# Minibinder design review: PilT from Campylobacterales

The target is a Campylobacterales protein annotated as twitching motility protein PilT; this sequence may be just one domain of it.

Target sequence: MKFKTALMGLLFGFSSLYAKSYYVEAGEMFNVEPQLLWAIAKTESNFDIKALNKNKNGTYDIGIMQINSIHLPELKEKYNIEQEDLYNPRVNIHIGAMILKRCLNKHEGNLVNGVTCYNGRIKDNPYGKKVLEELSLALETYNAKENSSVAQRSN

Starting binder, 91 residues: MSEEEYKEIISQLKLFDYLLEEFIKETEGIKEPSEEDKEILKDRKRLVNILSQEIKSIKELPDVSEEDRKELERYFERIEKKVERLKERLN

Modelled complex:
């Protein structure tokens, strides 16, 4: 149901794109690597679209990419996006991509710090390295799938 | 249409409204496009057309109550203005 319209549009073309993931879609929108978004989602929630975790400072992290509640006032004011909307994985992944892009820009030239910024503090924080390890695994999985066949379907 | 399906449609329309606003900010800041800017503009034209087709498909969904249709019409009005603004800029 989520990509039904996009699939119908692609059926007219000579392109044999089967389905776009939300990570690819968001990566295109915000000019970030889709596999990096995937690695963050795996690290943050292991793909649990209903994840909700309370932080010590009274904020909480919402959905598949664990969007921090500090963003809710901006999202509501500018876009009428509320917490309930962040349980939609398409919405959550796009907002996560926006936040990651802000972090990457803030730490231009230092990918590890840019990714770590998504989690919060930089000092003594292994988060960026952990995510980049997940990214490495994602790239290996993608290469193995591509070599094995275009006929093979996942999801 | 179930209540859950309707809520998912509303969430997606909120996302489209947000993305189109970001495209407007991004593309209207380009005064004299470089070759890299021309690729960005071309890609945004493609994405706007895709979003426009998704909106059209949502408008044609059956079994939408009159009350839900009024709510959807508010989103369609905002979104379609942004789509037209972008199409004028990108064409």
């Amino acid at each position: 149901m989520k990509f039904k319209t996009a699939l119908m549009g692609l059926l007219f073309g000579f392109s044999s794109l089967y389905a776009k993931s939300y990570y690819v879609e968001a990566g295109e929108m915000f000019n970030v690597e889709p596999q990096l978004l995937w690695a963050i989602a795996k690290t943050e929630s292991n793909f649990d679209i209903k994840a909700l975790n309370k932080n010590k400072n009274g904020t909480y992290d919402i959905g598949i990419m664990q969007i921090n509640s500090i963003h809710l006032p901006e999202l509501k004011e500018k876009y009428n996006i509320e917490q309930e909307d962040l349980y939609n994985p398409r919405v959550n992944i796009h907002i996560g991509a926006m936040i990651l892009k802000r972090c990457l820009n803030k730490h231009e030239g230092n990918l590890v710090n840019g990714v770590t910024c998504y989690n919060g503090r930089i000092k003594d924080n292994p988060y960026g390295k952990k995510v980049l390890e997940e990214l490495s695994l994602a790239l290996e999985t993608y290469n193995a799938k591509e070599n094995s066949s275009v006929a093979q379907r996942s999801n | 249409m179930s209540e859950e399906e309707y809520k998912e449609i509303i969430s997606q329309l909120k996302l489209f409204d947000y993305l189109l606003e970001e495209f407007i900010k991004e593309t209207e800041g380009i005064k004299e496009p470089s070759e890299e800017d021309k690729e960005i503009l071309k890609d945004r034209k493609r994405l706007v057309n895709i979003l426009s087709q998704e909106i059209k498909s949502i408008k044609e969904l059956p079994d939408v109550s009159e009350e839900d249709r009024k709510e959807l019409e508010r989103y369609f009005e905002r979104i379609e203005k942004k789509v037209e603004r972008l199409k004028e800029r990108l064409n």

The site is mostly helical. It combines the target's hydrophobic and aromatic M29, F30, Y79, V91, H94, I95 and M98 with charged residues including E25, E28, E84, D85 and R90. The binder faces it chiefly with helix 1, supported by helices 2 and 3.

All structures here are computed, and every statement about binding rests on prediction rather than measurement. Each trial mutates the binder and is compared with the reference, the best design so far.

## 1. Position 15

The mutation is L to V at position 15, in helix 1, where leucine rests against the target's R90, V91 and H94. Predicted affinity falls sharply, and the starting design remains the reference.

The variant has no reliable placement on the target. Valine is shorter and less favorable in helices, so it probably cannot fill leucine's space.

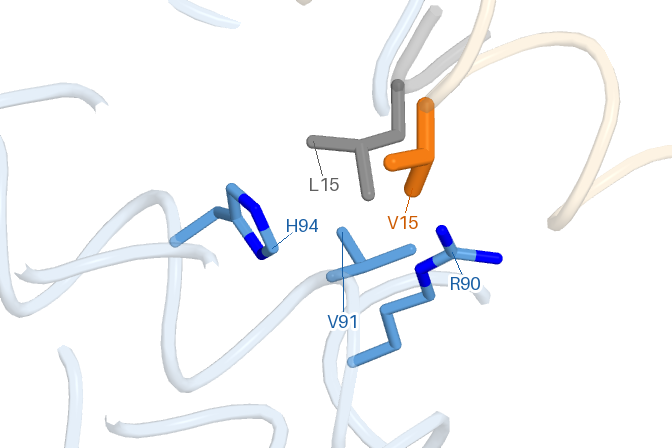
L to V at position 15 beside the target's R90, V91 and H94, with the old side chain gray, the new one orange and target residues blue. The close-ups each come from a single predicted structure, whose polar contacts are dashed; the text goes by what most predictions agree on, which may be fewer bonds.

## 2. Positions 21 and 54

This trial pairs E to L at position 21 with E to Y at position 54. The binder's E21 touches the target's Y79, while E54, in helix 2, forms a salt bridge with the target's R90 near the like-charged E25. The pair badly underperforms in silico and is dropped.

The binding geometry becomes uncertain. Losing the salt bridge may matter, but the mutations' effects cannot be separated.

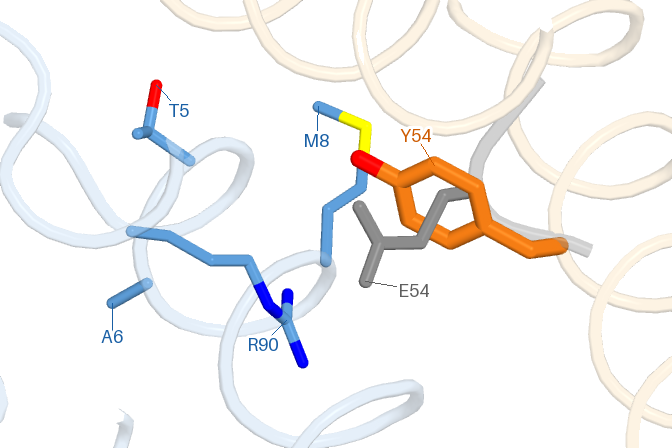
E to Y at position 54, with the target's T5, A6, M8 and R90.

## 3. Positions 15 and 22

L to V at position 15 returns alongside E to Q at position 22. The leucine contacts the target's R90, V91 and H94; the glutamate hydrogen-bonds to its Y79. The modelled interaction gets much weaker, so neither is kept.

No dependable complex emerges. Valine alone did the same, so little can be learned about glutamine.

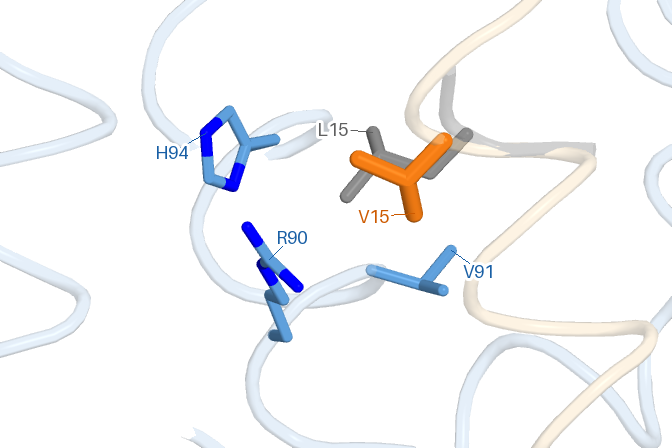
L to V at position 15, overlaid on the reference pose, with the target's R90, V91 and H94.

## 4. Position 54

E to W at position 54 replaces the glutamate lying between the target's R90 and E25. This is expected to hurt greatly, and the reference stands.

The variant's position is unresolved. Both aromatic replacements remove the negative charge and add bulk, suggesting that relief from E25 repulsion does not compensate for crowding or the lost R90 salt bridge.

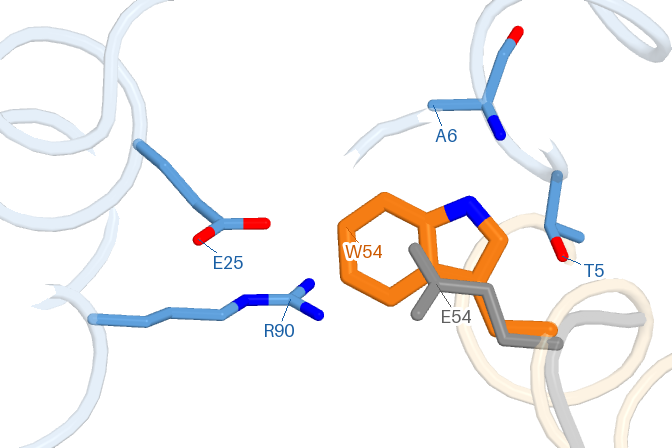
E to W at position 54, overlaid on the reference pose, with the target's T5, A6, E25 and R90.

## 5. Positions 23 and 44

F to Y at position 23 comes with R to L at position 44. The phenylalanine leans on the target's M29, and the helix 2 arginine only grazes its E28 and M29. Predicted affinity is far lower, and both are discarded.

Docking is again uncertain. A hydroxyl near methionine or the loss of arginine's polar tip could be responsible; this trial cannot distinguish them.

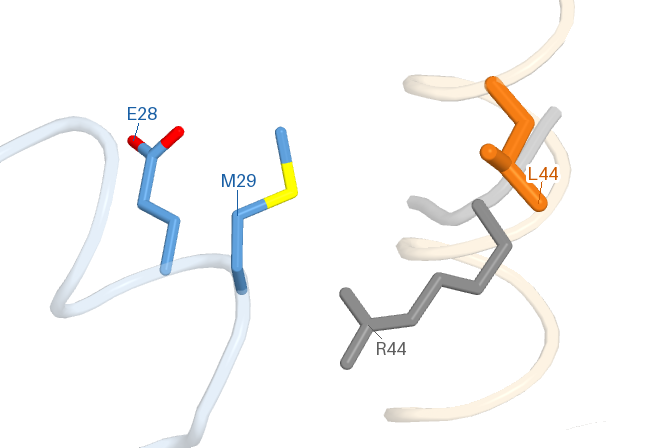
R to L at position 44, overlaid on the reference pose, with the target's E28 and M29.

## 6. Position 8

E to T at position 8 alters a helix 1 residue that just brushes the target's N88. Predicted affinity rises, making this the new reference.

Threonine's contact with N88 is equally faint, so the contacts do not explain the gain.

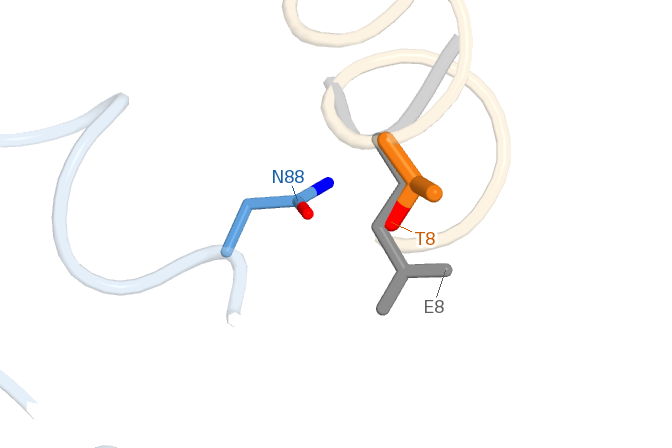
E to T at position 8, with the target's N88.

## 7. Positions 22 and 23

The mutations are E to H at position 22 and F to I at position 23. The glutamate hydrogen-bonds to the target's Y79, and the phenylalanine contacts its M29. The variant outperforms the reference in silico, and both mutations carry forward.

Histidine gives up the Y79 bond and settles against the target's M29 and F30, while isoleucine retains the M29 contact. A ring may suit this hydrophobic patch better than a carboxylate, though neither mutation can be credited alone.

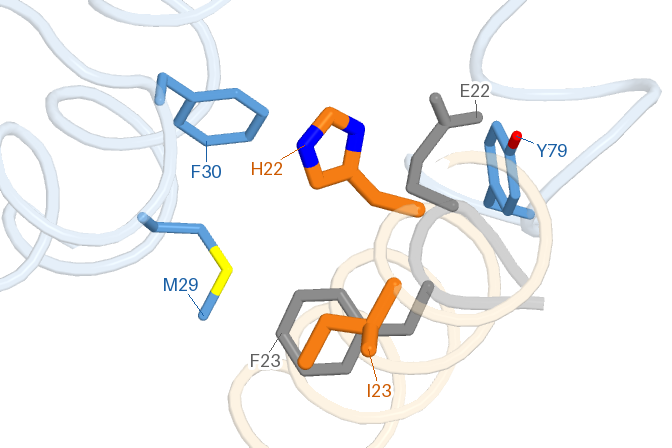
E to H at position 22 and F to I at position 23, with the target's M29, F30 and Y79.

## 8. Position 44

R to M at position 44 changes an arginine that, in the current reference, hydrogen-bonds to the backbone of the target's E28 and M29. The modelled interaction gets weaker, and arginine stays.

Methionine makes only glancing contact with M29. Its side chain is long but cannot donate hydrogen bonds, which likely accounts for the decline.

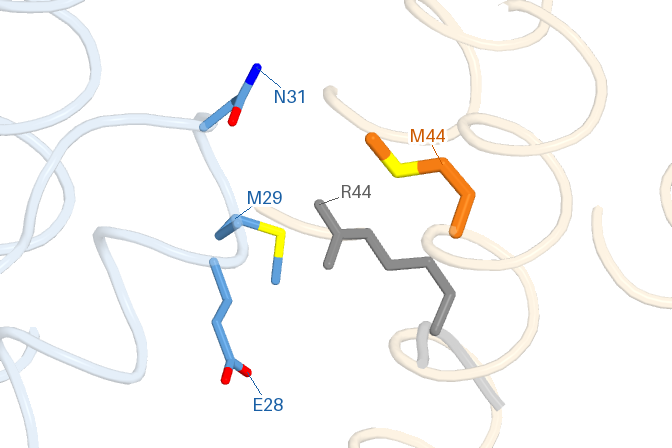
R to M at position 44, with the target's E28, M29 and N31.

## 9. Position 11

Next is S to K at position 11, in helix 1. Serine hydrogen-bonds to the target's D85 and sits against both D85 and N88. Predicted affinity drops steeply, leaving the reference unchanged.

The complex cannot be modelled with confidence. Although lysine complements aspartate in charge, it is probably too long for a gap that serine's hydroxyl already spans.

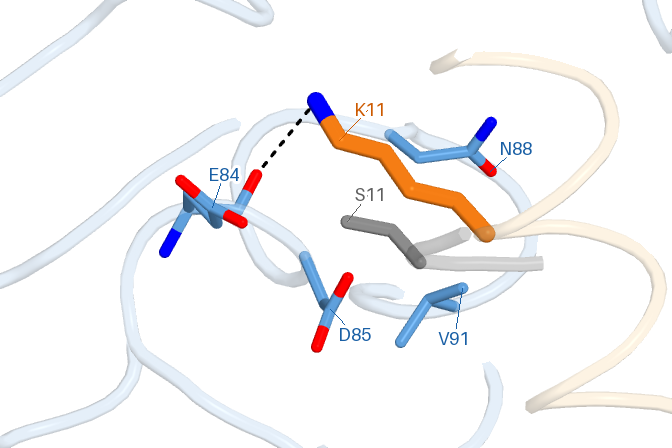
S to K at position 11, with the target's E84, D85, N88 and V91.

## 10. Position 19

L to D at position 19 replaces a helix 1 leucine nestled against the target's M29, F30 and H94. The mutation is expected to hurt severely and is set aside.

No trustworthy arrangement is found. Aspartate would likely sacrifice hydrophobic contact and bury a charge, at a high desolvation cost.

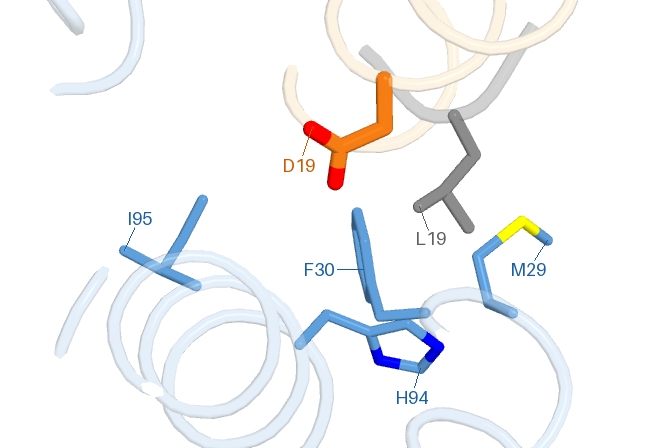
L to D at position 19, overlaid on the reference pose, with the target's M29, F30, H94 and I95.

## 11. Position 19

L to F at position 19 puts a larger hydrophobic residue where leucine meets the target's M29, F30 and H94. It underperforms in silico by a wide margin, so leucine remains.

Phenylalanine reaches M29 and H94 but loses F30, and the binder shifts. The binder's R44 loses its bond to the target's E28 backbone, and the binder's L47 leaves M29. Together with the aspartate result, this suggests that shape matters here as well as hydrophobicity.

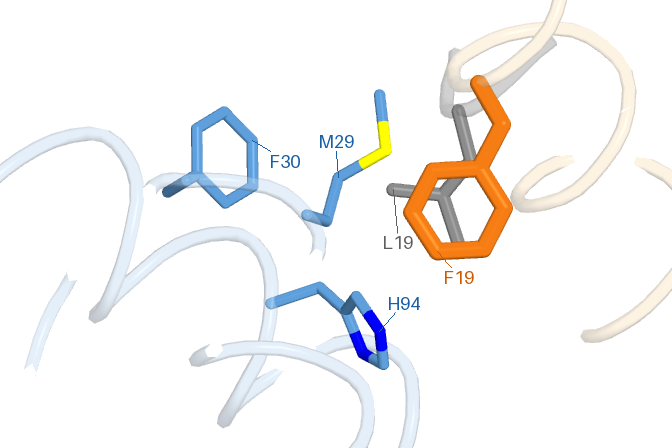
L to F at position 19, with the target's M29, F30 and H94.

## 12. Position 44

R to L at position 44 appears alone, replacing the arginine bonded to the target's E28 and M29 backbone. Predicted affinity is much lower, and the mutation is not retained.

The binder has no well-defined placement. Like methionine, leucine cannot supply those hydrogen bonds, and its shorter, branched shape may fit worse still. It could also explain trial 5, leaving tyrosine at position 23 unjudged.

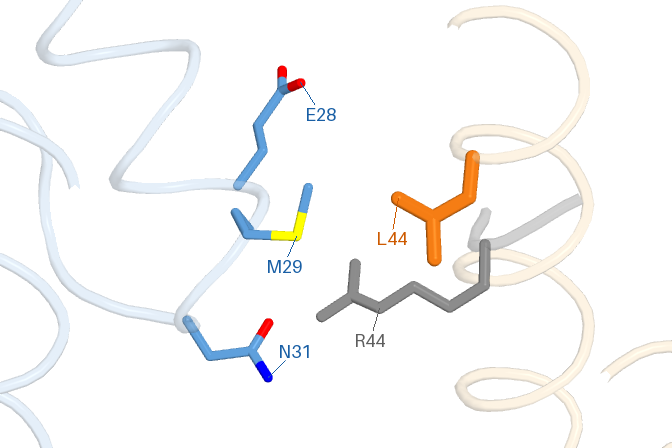
R to L at position 44, overlaid on the reference pose, with the target's E28, M29 and N31.

## 13. Position 18

Y to L at position 18 shrinks a helix 1 residue touching the target's F30, Y79, I81, I95 and M98. The modelled interaction gets stronger, and this variant becomes the reference.

Leucine keeps only Y79 and M98, but contacts appear elsewhere. The binder's D17 meets the target's Y79, while the binder's H22 and E26 hydrogen-bond to the target's M29 backbone and N31, respectively. The smaller side chain may let the whole helix seat better.

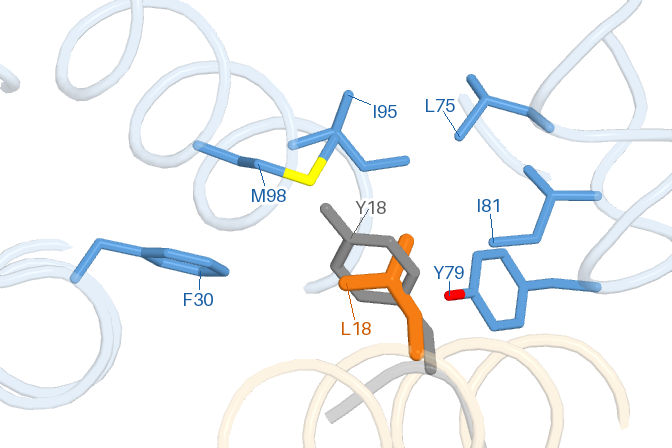
Y to L at position 18, with the target's F30, L75, Y79, I81, I95 and M98.

## 14. Position 12

Q to W at position 12 replaces a helix 1 glutamine that hydrogen-bonds to the target's R90. Predicted affinity is essentially unchanged, and the reference keeps glutamine.

Tryptophan lies against R90 and hydrogen-bonds to the target's N88 instead. The new interactions plausibly offset the lost one.

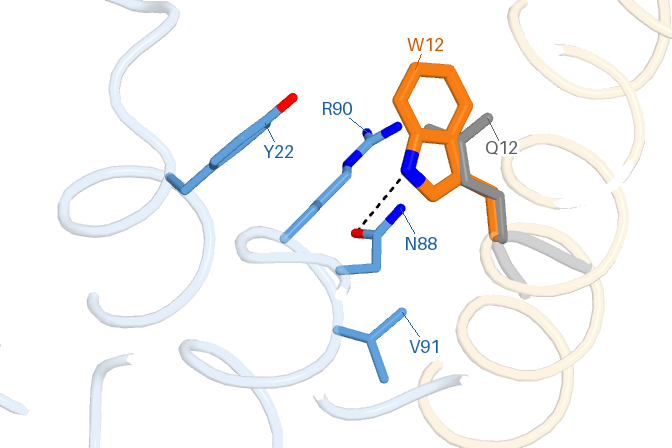
Q to W at position 12, with the target's Y22, N88, R90 and V91.

## 15. Position 11

S to K at position 11 is tried on the updated reference, where serine still touches and hydrogen-bonds to the target's D85. Predicted affinity falls a long way, and serine stays.

As in trial 9, the binder's placement is unreliable, consistent with too little room for lysine in either background.

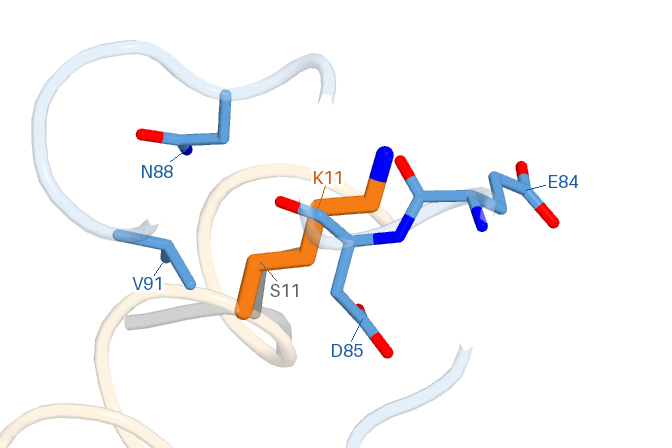
S to K at position 11, overlaid on the reference pose, with the target's E84, D85, N88 and V91.

## The resulting design

The best design comes from trial 13 and carries E to T at position 8, Y to L at position 18, E to H at position 22 and F to I at position 23. Its interface is confidently modelled, and its predicted affinity is far higher than the starting design's.

Final sequence: MSEEEYKTIISQLKLFDLLLEHIIKETEGIKEPSEEDKEILKDRKRLVNILSQEIKSIKELPDVSEEDRKELERYFERIEKKVERLKERLN

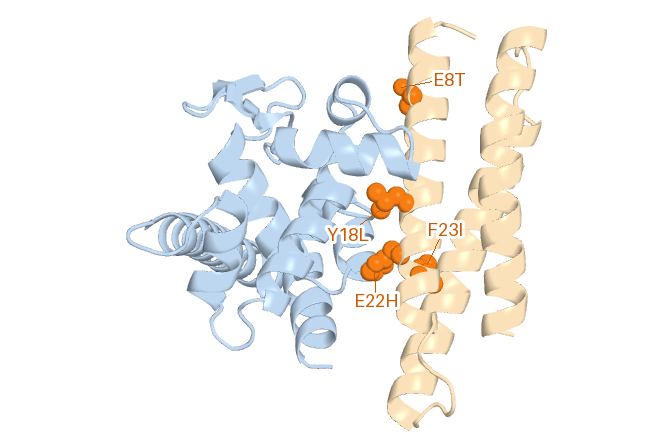
The whole final complex, with the target pale blue, the binder pale orange and side chains that differ from the start as orange spheres.

## What this target wants

The predictions favor medium-sized hydrophobic side chains along helix 1: binder L15 against the target's R90, V91 and H94, binder L19 against M29, F30 and H94, and binder L18 against Y79 and M98. The binder's H22 and I23 are favored as a pair around the target's M29.

Around this core, the models favor a small hydrogen-bonding residue at position 11 for the target's D85, arginine at 44 for its E28 and M29 backbone, and glutamate at 54 for its R90. Threonine is preferred to glutamate at 8 for unclear reasons, and position 12 accepts glutamine or tryptophan. Salt bridges from the binder's K7, K14 and R46 to the target's E84, D85 and E28, respectively, persist but remain untested.

The predictions argue against valine at 15, aspartate or phenylalanine at 19, lysine at 11, hydrophobic replacements at 44 and bulky aromatics at 54.